Biochemist: The target is a DUF6438 domain-containing protein from Flavobacteriaceae.

Target sequence: MKYYIISLISVLIMSCKSSHLSPKDSLVSISKNPCLKYCEVYDLHIYSDGTFVYKGVLNVDKKGTYQGQISKEALSEIKALLEKIPQEHTPIKGRDIASITIKYKSVNNTYKYNNIYLKDINSFAAEIVKSIP

Starting minibinder: SPDEEAERERRLRALAERMRRAIRRAARSPELRAQLEDLARAYGMEDLEQLIDLLGQAIEEESPGFADTLRDVAEILREAGDPELADEIEEAAQ

Every structure and binding outcome here is predicted rather than measured.

The first trial makes Met45Arg and Leu54Arg in the binder. Met45, in a loop, rests on target Leu58, and Leu54, in helix 3, on target Val57 and Leu58. Does the binder become less sticky?

Structural biologist: Yes, it is predicted to be less sticky, and no reliable pose emerges. Charged side chains probably suit that hydrophobic patch poorly. The starting design remains our reference, the best so far.

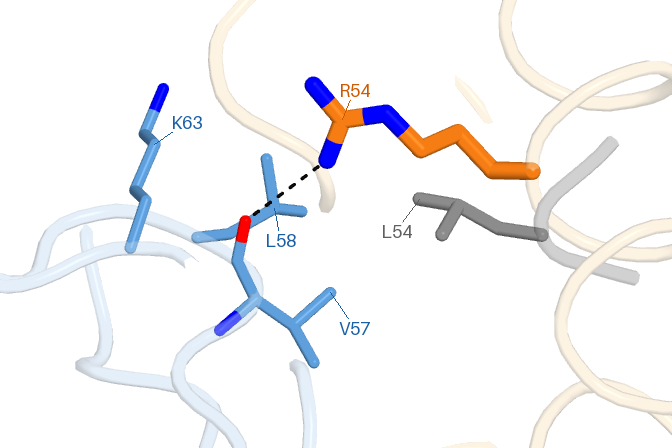
Leu54Arg is shown near target Val57 and Leu58, with the old side chain gray, the new one orange and target residues blue. Each close-up shows one of several predicted models, with close polar atoms joined by dashes; the discussion ignores those that don't recur across predictions.

Biochemist: Binder Arg41 in helix 2 grazes target Tyr38, binder Met45 meets target Leu58, and the binder's loop residue Gly65 brushes target Asn33 and Pro34. True or false: Arg41Trp, Met45Phe and Gly65Gln together weaken binding.

Structural biologist: True, predicted binding weakens. The binder cannot be placed confidently, and no single mutation can be blamed.

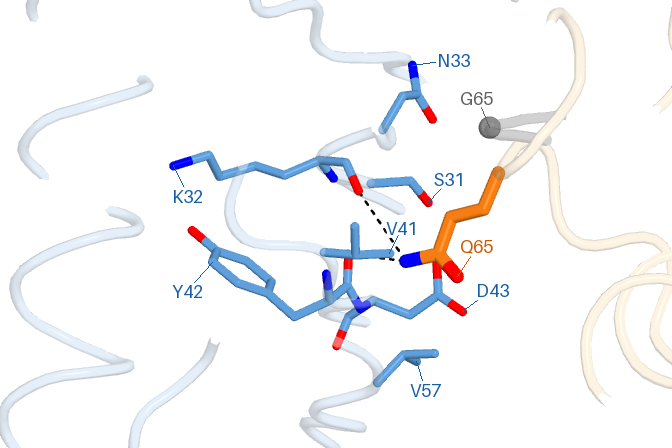
Gly65Gln is shown near target Asn33, Val41 and Asp43.

Biochemist: Binder Ala42 in helix 2 skims target Cys35 through Tyr38, and binder Pro64, in a loop, skims target Thr101. Is Ala42Leu with Pro64Gln favourable?

Structural biologist: It is predicted to be neutral, so the reference stands. In a shifted pose, binder Leu42 and Tyr43 meet target Arg95, while the glutamine hydrogen-bonds to target Ser31 and lies against Thr101 and Lys103. Binder Tyr43 loses target Cys35, Leu36 and Asn59, perhaps cancelling the gains.

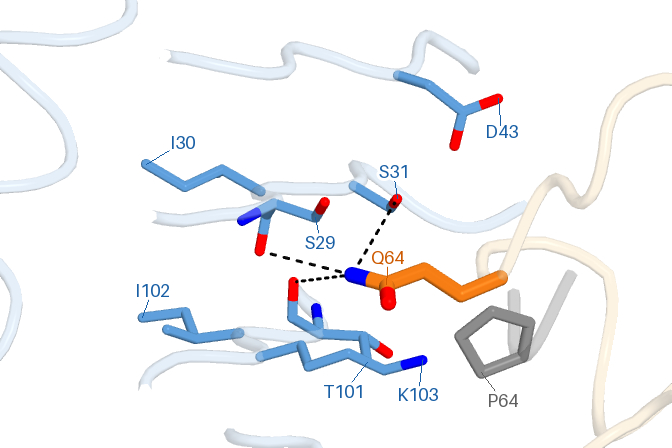
Pro64Gln is shown near target Ser31, Thr101 and Lys103.

Biochemist: Binder Tyr43 in helix 2 covers target Pro34, Cys35 and Leu36, with a backbone hydrogen bond to Asn59. The binder's loop residue Phe66 contacts target Pro34 and Val41. Does Tyr43Leu with Phe66Thr improve affinity?

Structural biologist: No, predicted affinity drops, with no dependable pose. The smaller side chains probably cannot replace the aromatic packing around target Pro34.

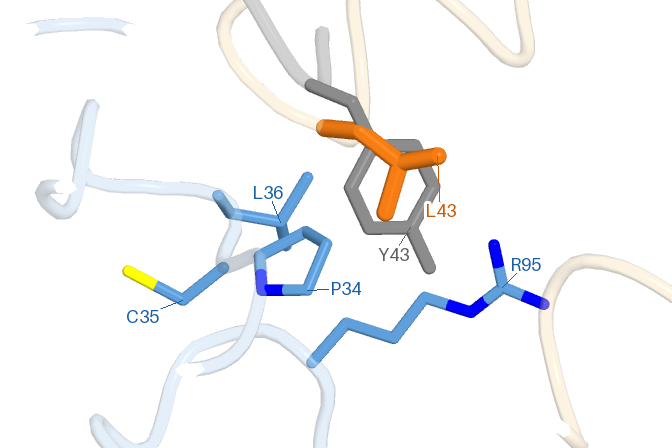
Tyr43Leu is shown near target Pro34, Cys35, Leu36 and Arg95.

Biochemist: Binder Ala14 in helix 1 has no consistent target contact. Does Ala14Glu make the binder less effective?

Structural biologist: No, it is modelled as equally effective, and the reference stays. The glutamate finds no partner either, though binder Tyr43 loses its bond to target Asn59.

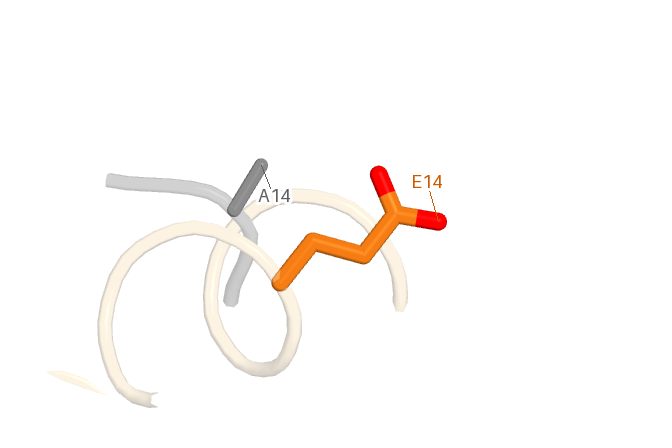
Ala14Glu is shown with no target residue close enough to draw.

Biochemist: Binder Glu61 in helix 3 forms a salt bridge with target Lys55. Is the Glu61Ala variant less sticky?

Structural biologist: No, it is predicted to be about as sticky. Alanine makes no lasting contact, suggesting the bridge adds little here. The reference keeps glutamate.

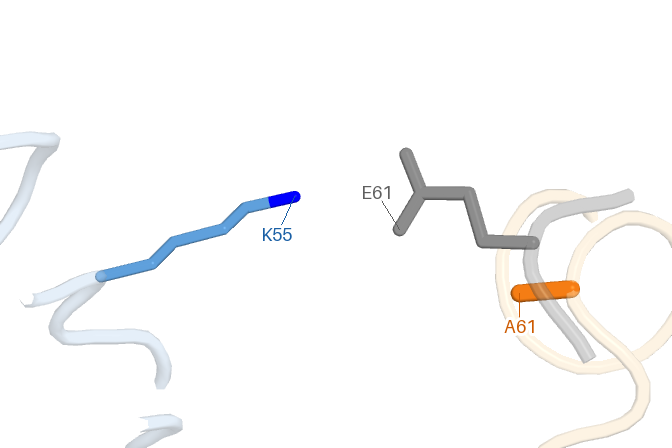
Glu61Ala is shown near target Lys55.

Biochemist: Binder Ala42 lightly touches target Cys35 through Tyr38, while binder Gln57 in helix 3 has no regular partner. True or false: Ala42Pro with Gln57Glu weakens binding.

Structural biologist: False, predicted binding strengthens, and this becomes the reference. The proline sits against target Leu36, with backbone hydrogen bonds to Lys37 and Tyr38, and the glutamate just reaches target Lys55. Backbone pairing, charge attraction or both may help.

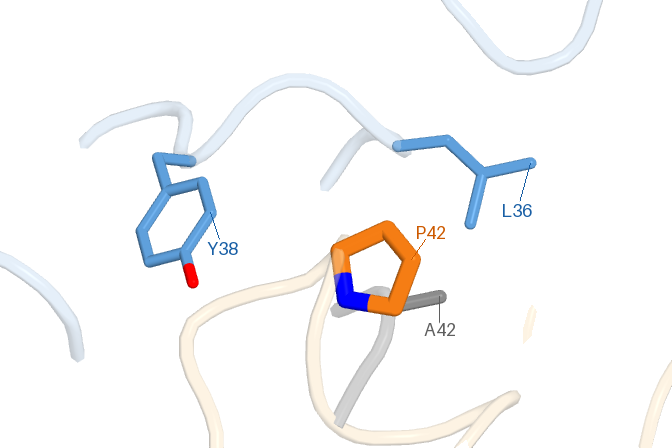
Ala42Pro is shown near target Leu36 and Tyr38.

Biochemist: Binder Gly65 still brushes target Asn33 and Pro34. Is Gly65Ala favourable?

Structural biologist: No, the prediction is unfavourable, with no trustworthy pose. In this setting, the loop may need glycine's flexibility or small size.

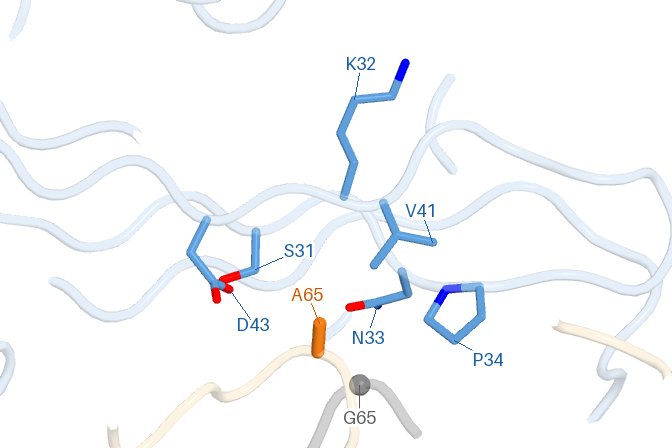
Gly65Ala is shown near target Asn33, Pro34 and Asp43.

Biochemist: Now Gly65Ala comes with Asp68Ala and Thr69Val in helix 4. Binder Asp68 leans on target Arg95 and makes a backbone hydrogen bond to it; binder Thr69, like Gly65, grazes target Pro34. Does affinity improve?

Structural biologist: Yes, predicted affinity improves greatly, and all three enter the reference. The pose shifts: binder Ser63 and the Ala65 backbone hydrogen-bond to target Asp43, binder Pro64 meets target Lys103, and binder Phe66 reaches target Val57. Binder Ala68 has no steady contact, Val69 still grazes the target, and binder Tyr43 releases target Leu36 and Asn59. Since Gly65Ala alone hurts, one or both helix mutations probably let the loop settle differently.

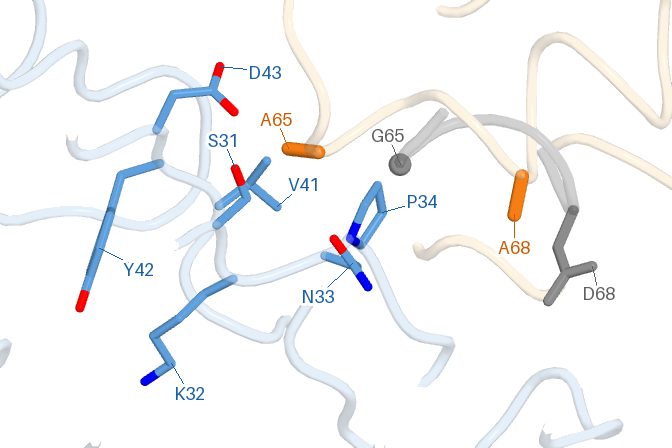
Gly65Ala and Asp68Ala are shown with target Pro34, Val41 and Asp43.

Biochemist: Binder Ala65 now bonds through its backbone to target Asp43. Does Ala65Leu make the binder less effective?

Structural biologist: Yes, it is modelled as less effective. Leucine contacts target Val41, Tyr42, Asp43 and Val57, and binder Glu57 gains a salt bridge to target Lys55. However, the backbone bond goes, as does binder Pro64's contact with target Lys103. The bulk may displace the loop.

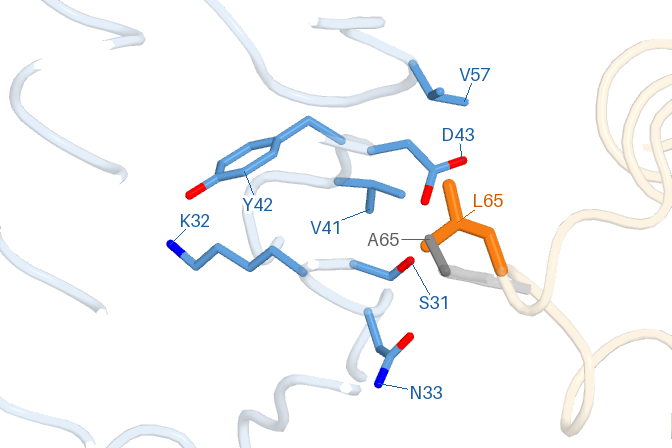
Ala65Leu is shown near target Val41, Tyr42, Asp43 and Val57.

Biochemist: Binder Asp38 in helix 2 has no stable contact, and binder Glu61 pairs with target Lys55. With Asp38Leu and Glu61Arg, is the binder less sticky?

Structural biologist: Yes, far less sticky in the prediction, with no convincing pose. Alanine is tolerated at binder position 61 in the earlier design, so repulsion from target Lys55 seems likelier than mere loss of the bridge. The leucine may also contribute.

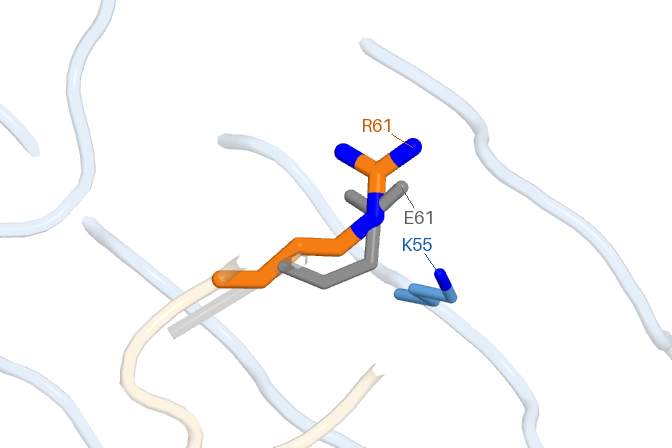
Glu61Arg is shown near target Lys55.

Biochemist: Binder Pro42 now pairs backbone to backbone with target Leu36. True or false: reverting it, Pro42Ala, weakens binding.

Structural biologist: False, predicted binding becomes much stronger, making this the reference. Alanine keeps that hydrogen bond and adds contact with target Arg95. Proline's rigidity may suit the shifted pose poorly.

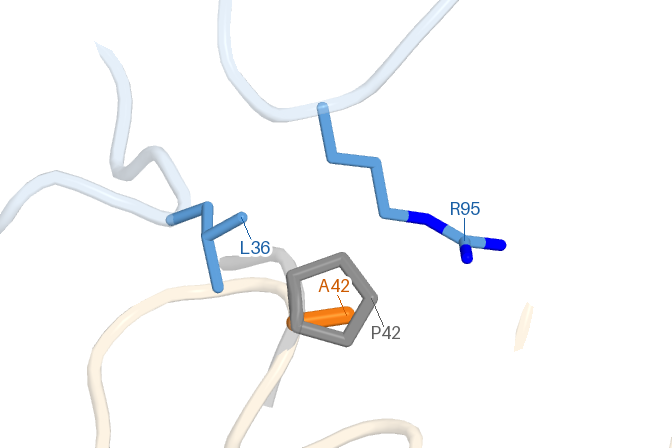
Pro42Ala is shown near target Leu36 and Arg95.

Biochemist: Binder Arg8 in helix 1 rests on target Lys24, binder Gln50 in helix 3 grazes target Leu58, and the binder's loop residue Glu62 meets target Pro23. Are Arg8Pro, Gln50Ile and Glu62Val favourable together?

Structural biologist: No, they are predicted to be strongly unfavourable. Valine retains target Pro23, but the proline and isoleucine make no steady contact, and binder Pro64 leaves target Asp43. Proline may also disrupt helix 1, though its effect is not isolated.

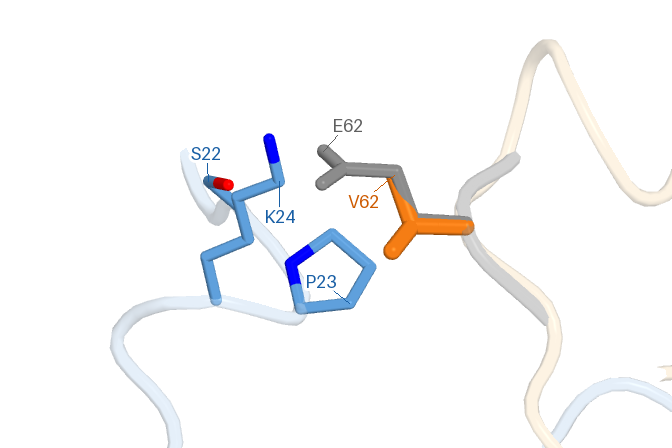
Glu62Val is shown near target Ser22, Pro23 and Lys24.

Biochemist: Binder Glu9 in helix 1 lacks a regular partner, while the binder's loop residue Gly44 pairs backbones with target Cys35. Does Glu9Arg with Gly44Leu improve affinity?

Structural biologist: No, computed affinity drops sharply. Leucine contacts target Lys37 and Tyr38, but the backbone bonds to target Cys35 and Leu36 disappear. Arginine skims target His20 through Ser22, and binder Arg8 sits near the like charge of target Lys24. Lost pairing and repulsion could both matter.

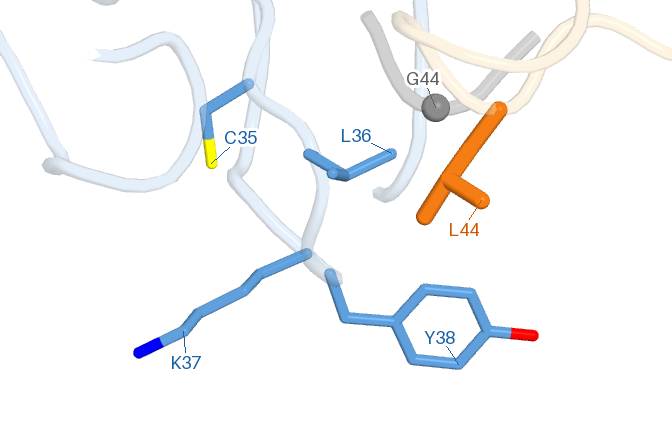
Gly44Leu is shown near target Cys35 through Tyr38.

Biochemist: Binder Pro64 nestles against target Asp43, His45 and Lys103. Does Pro64Ala make the binder less effective?

Structural biologist: Yes, it is predicted to be far less effective. Alanine only brushes that surface, and binder Gly44 loses its bond to target Cys35. The ring probably supplies both packing and loop rigidity.

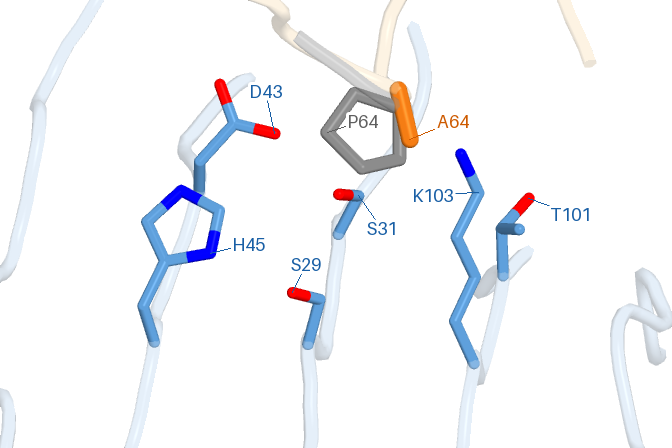
Pro64Ala is shown near target Asp43, His45 and Lys103.

Biochemist: Binder Ala65 has its backbone bond to target Asp43. Is the Ala65Pro variant less sticky?

Structural biologist: Yes, it is expected to be much less sticky, and no reliable pose appears. Proline lacks the amide hydrogen that this bond probably requires.

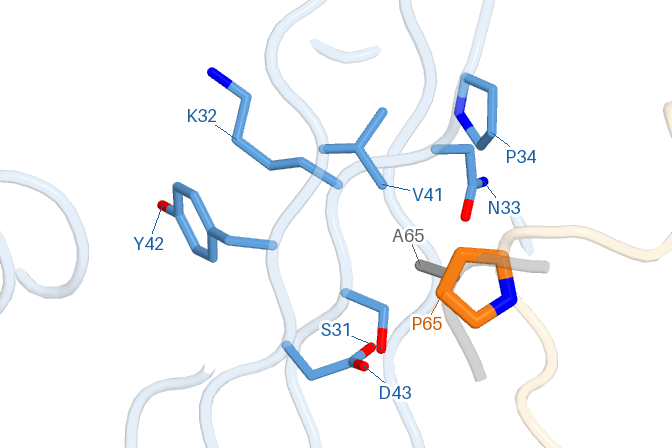
Ala65Pro is shown near target Val41, Tyr42 and Asp43.

Biochemist: Binder Glu9 has no steady partner, binder Tyr43 contacts target Pro34 and hydrogen-bonds to Arg95, and binder Ala65 bonds to target Asp43. True or false: Glu9Asp, Tyr43Phe and Ala65Ile together weaken binding.

Structural biologist: True, predicted binding is far weaker. Aspartate grazes target Lys24, phenylalanine covers target Pro34 through Leu36, and isoleucine meets target Ser31, Val41 and Val57. Hydrogen bonds from binder positions 42, 43, 44 and 65 vanish, which probably outweighs the added packing.

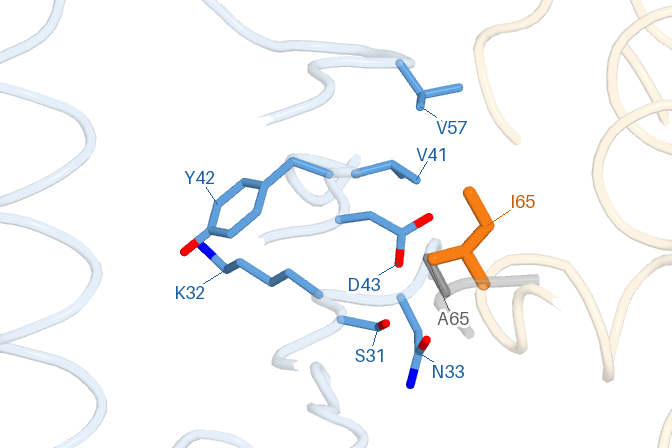
Ala65Ile is shown near target Ser31, Val41, Asp43 and Val57.

Biochemist: Which design is best overall?

Structural biologist: The one carrying Gln57Glu, Gly65Ala, Asp68Ala and Thr69Val. Its interface is confidently modelled, and it is predicted to bind far better than the start.

Final sequence: SPDEEAERERRLRALAERMRRAIRRAARSPELRAQLEDLARAYGMEDLEQLIDLLGEAIEEESPAFAAVLRDVAEILREAGDPELADEIEEAAQ

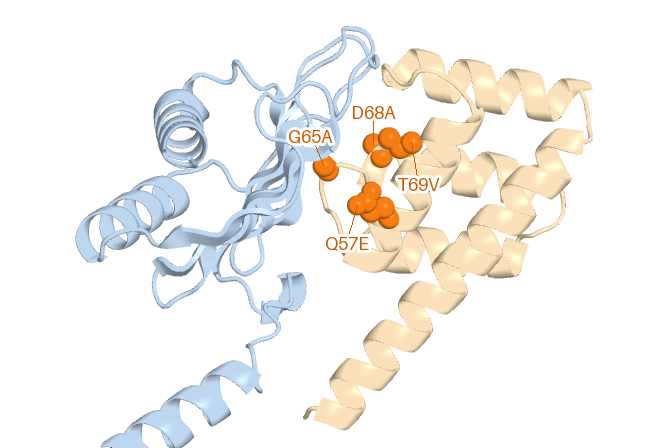
The final complex has the target pale blue, the binder pale orange and side chains differing from the start as orange spheres.

Biochemist: What does this target want from a binder?

Structural biologist: The predictions favour close backbone contact at two sites. Small binder residues, Ala42 and Gly44, pair with target Leu36 and Cys35. Binder Ser63 and Ala65 hydrogen-bond to target Asp43, while binder Pro64 fits against target His45 and Lys103. Alanine at 65 is favoured only alongside the helix 4 mutations.

They also favour aromatic binder residues, Tyr43 and Phe66, around target Pro34, and hydrophobic binder Leu54 against target Leu58. Acidic binder residues Glu5, Glu61 and Asp72 pair with target Lys24, Lys55 and Arg95, respectively, though not every bridge need be essential.

The predictions argue against bulk or proline at binder position 65, alanine at 64 and, in the final pose, proline at 42. Less certainly, because those mutations come in combinations, they discourage bulk at 44 and positive charge facing target Lys55 or Leu58.